Biochemist: The target is an HTH hxlR-type domain-containing protein from Lactobacillaceae: MAIKKYHLGCNYVLSIISGKWKPSIICSLGLEEKRYGQLKKYIEAIYSHDVTDKVLSEQLNQLVHDQIVHRDSFPTIPPKVVYSLTPEGAKLKKILVSMSKFGEQLAESSDDDIELDYSAQDMLREIHTTN

The starting nanobody, numbered sequentially along its chain, is: QVQLQESGGGLVQAGGSLRLSCAASGSTIDDYIMGWYRQAPGKQRELVAVILDDRTDYADSVKGRFTISRDNAKNTVYLQMDSLRPEDTAVYYCNARPILVFPQQYWGQGTQVTVSS

In silico complex, binder last:
Amino acid sequence: MAIKKYHLGCNYVLSIISGKWKPSIICSLGLEEKRYGQLKKYIEAIYSHDVTDKVLSEQLNQLVHDQIVHRDSFPTIPPKVVYSLTPEGAKLKKILVSMSKFGEQLAESSDDDIELDYSAQDMLREIHTTN
Amino acid sequence: QVQLQESGGGLVQAGGSLRLSCAASGSTIDDYIMGWYRQAPGKQRELVAVILDDRTDYADSVKGRFTISRDNAKNTVYLQMDSLRPEDTAVYYCNARPILVFPQQYWGQGTQVTVSS
């Protein structure tokens, strides 16, 4: 019997979202429910490279096991599987949004050269780069 | 997916004011970086103002004259435009960008603002 120990509740949450795709999965499903192929397409577009089915399905299944993502299976022809956020997943998405907003503030004040792919900072740069 | 509808455009004399509204449906604006763009005839669409929670920024050409704001209860973003000039004449578009995830942008249909001299 294994007891999972965490120092703080935030350490537990960090373990749930640990995985390259997990924040993107949660935020994508928070916009709308998706079939697996739709989700894979969106993640590949974000990262501009292929995402293996093994890694994506493994992380997606971990989120289902952690009750963050809900998986609906319909016995249609062809078979239909739809993923969505649970109520707890929706709460976690809001936490991730807050973390991202704070991360943008930190990146702005950092002495390091921090580049974010998608941010309000990118919209502000558009203002200053157009006539 | 979020859907955006602008309103409040019209014809106004130079020095006048207008308030544009962008009503959002299908999703809450809390999940988006909201912005106003404008496009004058023959010009490229340009970002005018952006809002992320309490944080705002503006194009230099409109600073001090335009104010972006949001009302989360009404799921609506506003652009208060004061001291209007003929060069502000354009179609104004509301824009939403999802926080965190996508290169996609969502656009309203636009509202015409015409500033006569």

How does it sit?

Structural biologist: It has no reliably predicted position on the target. All structures and binding effects here are computed, not measured. We compare each trial with the template, the best design so far.

Biochemist: I'm considering ordering D57N, in CDR2. Does it bind better or worse?

Structural biologist: About the same, by prediction. Removing the charge leaves the pose unresolved, and the template stands.

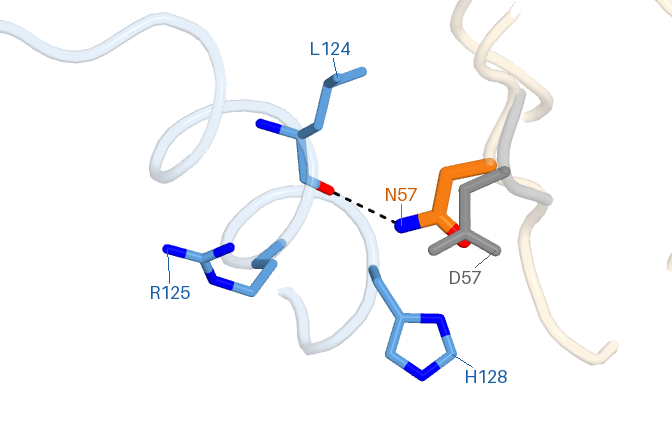
D57N near target L124, R125 and H128, with the old binder overlaid on the new pose, the old side chain gray, the new orange and the target's residues blue. Throughout, dashed lines are the polar contacts of just the one model drawn; the text follows the consensus of the predictions, so the two can differ.

Biochemist: Would A59V in CDR2 with P103I in CDR3 be preferred?

Structural biologist: No, neither design is predicted to bind better. V59 finds no consistent partner and I103 only grazes target A45, so the added hydrophobic bulk seems little used.

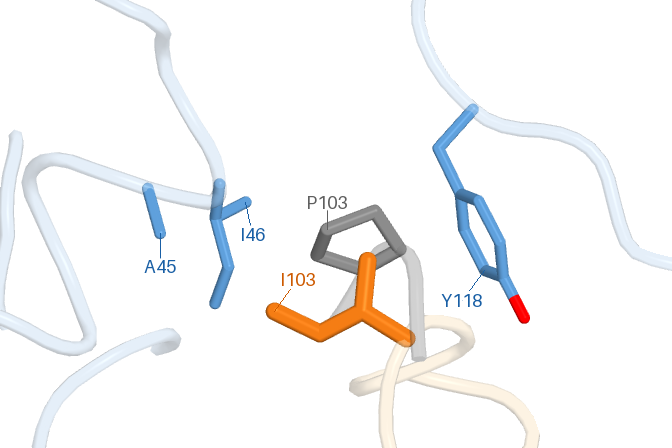
P103I near target A45, I46 and Y118.

Biochemist: Is binding worse or better with F102Q, in CDR3?

Structural biologist: Essentially unchanged in the prediction. With either the aromatic ring or the polar amide, the binder's placement stays uncertain.

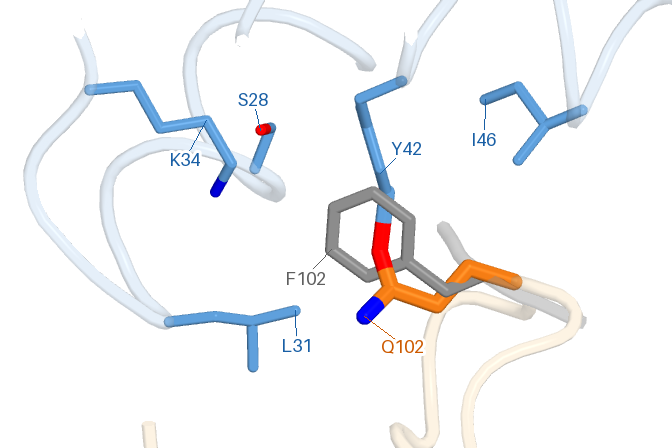
F102Q near target S28, L31, K34, Y42 and I46.

Biochemist: Should I order L100H with P103M, both in CDR3?

Structural biologist: Predicted binding drops. Neither design has a dependable pose, so contacts cannot explain it or single out either swap.

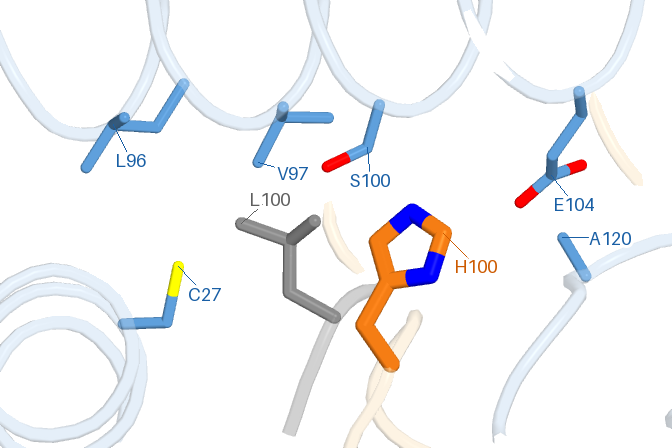
L100H near target C27, L96, V97, S100, E104 and A120.

Biochemist: Would L100I be preferred over the template?

Structural biologist: No, they are predicted to bind about equally. Isoleucine does take up a position against target C27, V97 and S100, but we keep the leucine.

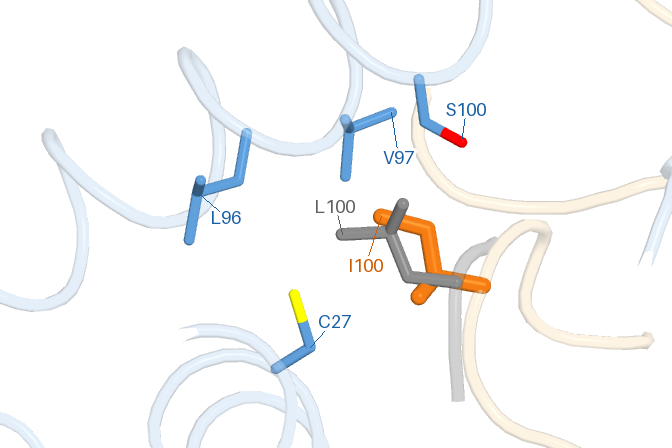
L100I near target C27, L96, V97 and S100.

Biochemist: Worse or better with L100A?

Structural biologist: Better, as modelled. Where leucine had no settled position, alanine rests against target V97. Since isoleucine brings no gain, I infer that a small side chain lets the loop fit this largely nonpolar patch more easily. L100A enters the template.

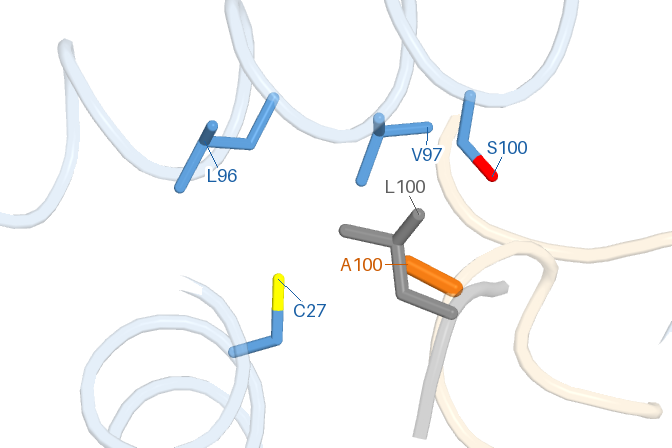
L100A near target C27, L96, V97 and S100.

Biochemist: If I order R55Y, in CDR2, what should I expect?

Structural biologist: Weaker predicted binding. Arginine hydrogen-bonds to target Q121, while with tyrosine the whole pose becomes uncertain. A long, flexible donor may suit that polar spot better than a rigid ring. R55 stays.

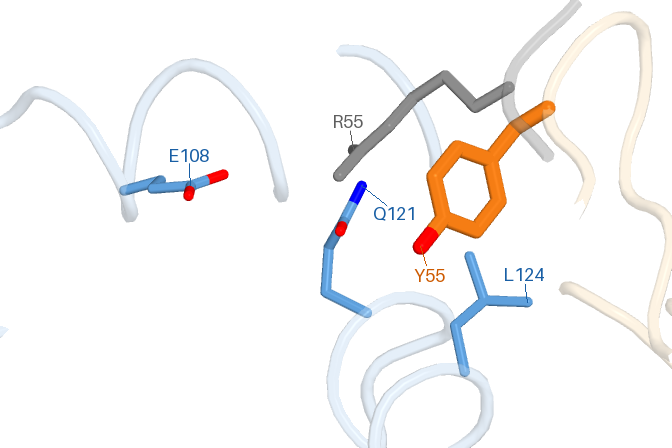
R55Y near target E108, Q121 and L124.

Biochemist: Would R97Q, in CDR3, be preferable?

Structural biologist: No, the template is predicted to bind far better. Its arginine lies against target M123 and forms a salt bridge with E126. Glutamine is shorter and neutral, so it cannot supply that charge pairing, and the binder no longer docks convincingly.

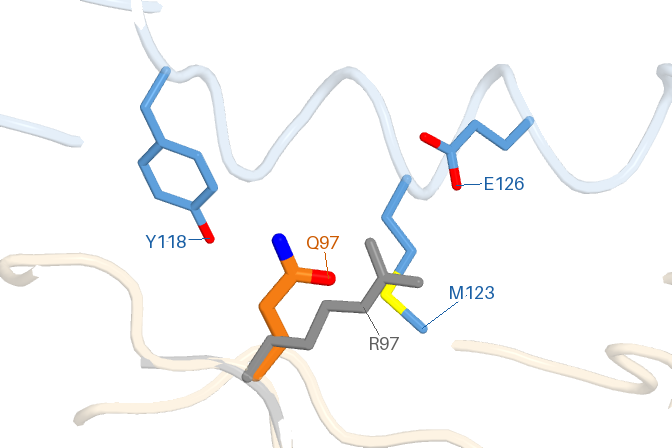
R97Q near target Y118, M123 and E126, with the variant overlaid on the earlier design's pose.

Biochemist: Is binding worse or better with I33Y, in CDR1?

Structural biologist: Far better, in the prediction. Isoleucine touches target A120 and M123. Tyrosine keeps A120 and reaches E104, lying against it and forming a hydrogen bond. Elsewhere, binder V50 gains target I127 and binder L52 gains A120, while binder Y37 leaves M123. The ring and hydroxyl plausibly suit a spot where nonpolar surface meets an acid. I33Y is carried forward.

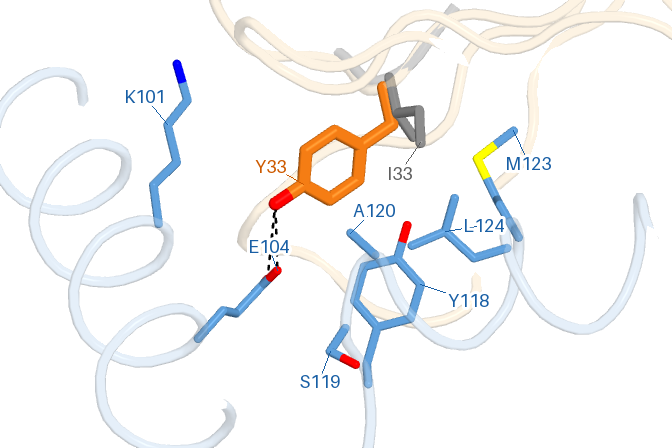
I33Y near target K101, E104, Y118, S119, A120, M123 and L124.

Biochemist: Is F102Y with P103S, in CDR3, worth ordering?

Structural biologist: Yes, predicted binding improves. Phenylalanine contacts target Y118. Tyrosine keeps that, adds I46 and D117, and makes a hydrogen bond involving backbone with target Y42. Position 103 merely shifts from brushing target I46 to brushing Y118, and binder R55 loses target L124. Tyrosine may fit more fully, or removing proline may free the loop; the trial cannot separate them. Both join the template.

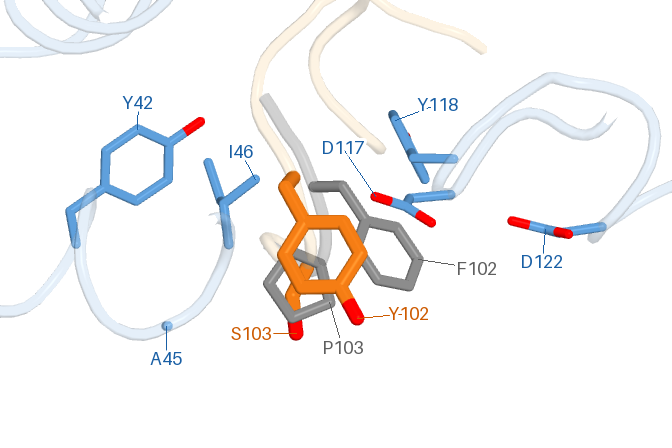
F102Y and P103S near target Y42, A45, I46, D117, Y118 and D122.

Biochemist: Would Y32F, in CDR1, be preferred?

Structural biologist: No, predicted binding is about level. Either ring leans on target L31, suggesting the hydroxyl is dispensable. Binder Y33 loses its packing against target E104, without evident cost. We keep Y32.

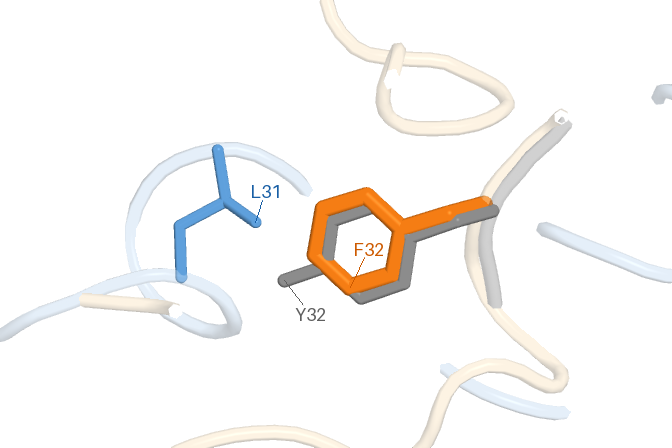
Y32F beside target L31.

Biochemist: Worse or better with D31N, also in CDR1?

Structural biologist: Far worse, as computed. Aspartate forms a salt bridge with target K93, which asparagine hardly reaches. Binder D30 also loses its backbone hydrogen bond with target K101, and binder Y33 its packing against E104. The two side chains are similar in size, so the charge probably anchors this loop. D31 stays.

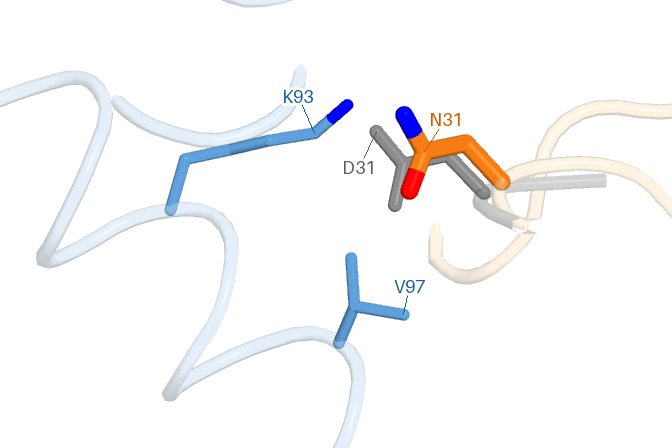
D31N near target K93 and V97.

Biochemist: What if I order Y32F together with L52Y, in CDR2?

Structural biologist: Expect about the same binding. F32 retains target L31. Leucine at 52 touches target A120 and L124, tyrosine only A120, while binder Y33 picks up target Y118, S119 and M123. Those gains and losses may cancel. The template is unchanged.

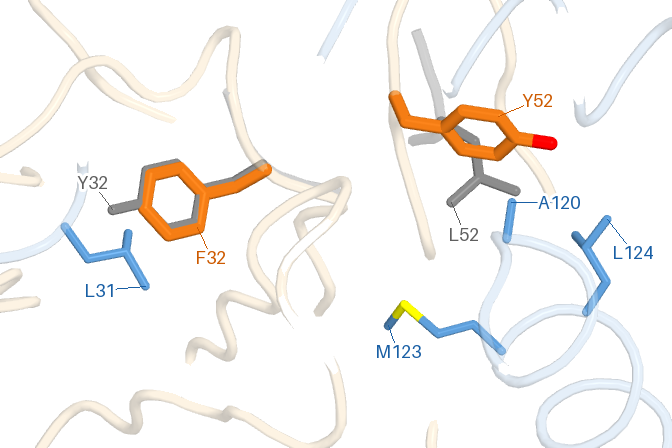
L52Y and Y32F near target L31, A120, M123 and L124.

Biochemist: Would R97W, in CDR3, beat the template?

Structural biologist: No, the template is predicted to bind better. Tryptophan keeps target M123, adds D122 and Y118, and hydrogen-bonds to the latter. But the E126 salt bridge goes, and binder Y102 loses target D117. Taken with glutamine, this suggests that positive charge matters here and extra packing doesn't replace it.

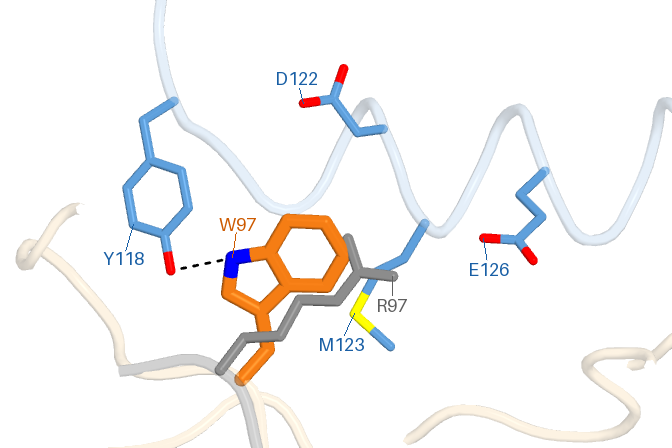
R97W near target Y118, D122, M123 and E126.

Biochemist: Is binding worse or better with Y33L in CDR1 plus L52M in CDR2?

Structural biologist: Far worse, by prediction. Leucine at 33 contacts target A120 and M123, as isoleucine did, and gives up E104. Methionine at 52 keeps A120 but loses L124. The binder's framework residues Y37 and L47 both lose target E126. Binder V50 gains L124, and binder Y102 gains S119 and a hydrogen bond to E104, apparently without compensating. Losing the tyrosine is a plausible cause, though neither swap is isolated.

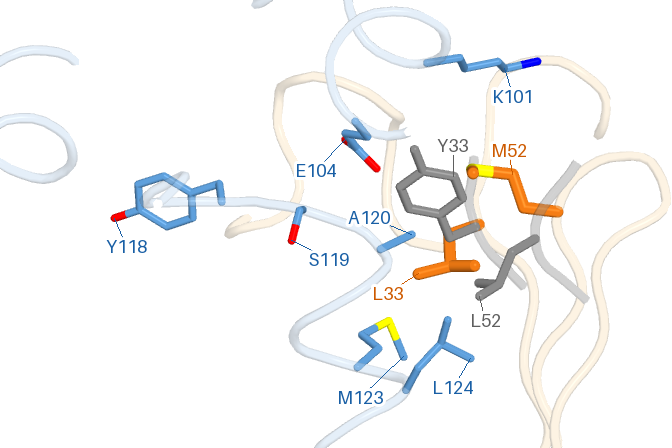
Y33L and L52M near target K101, E104, Y118, S119, A120, M123 and L124.

Biochemist: Which design is best overall?

Structural biologist: The one carrying I33Y, L100A, F102Y and P103S. It has a confident modelled interface and is predicted to bind far better than the start: QVQLQESGGGLVQAGGSLRLSCAASGSTIDDYYMGWYRQAPGKQRELVAVILDDRTDYADSVKGRFTISRDNAKNTVYLQMDSLRPEDTAVYYCNARPIAVYSQQYWGQGTQVTVSS

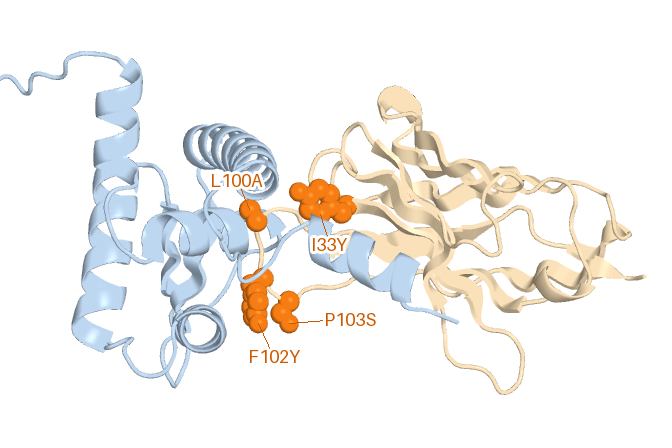
The final complex, target pale blue and binder pale orange, with side chains that differ from the start as orange spheres.

Biochemist: So what does this target want from a binder?

Structural biologist: The predictions favor nonpolar contact on its helices, held by complementary charges. The clearest needs are an acid at binder 31 for target K93, arginine at 97 for E126, and tyrosine at 33 for E104 and A120. Arginine also suits 55, which pairs with target E108 in the final model.

In CDR3, they favor a small residue at 100, finally resting on target C27, and Y102 with S103, the tyrosine lying against target I46, D117 and Y118. Either tyrosine or phenylalanine serves at 32. Binder L47, V50 and L52 cover the hydrophobic face formed by target A120, M123, L124 and I127, although only 52 is varied here.

The predictions argue against neutralizing 31 or 97, trading R55 for tyrosine, or returning 33 to an aliphatic side chain, and they show no benefit from bulk at 100.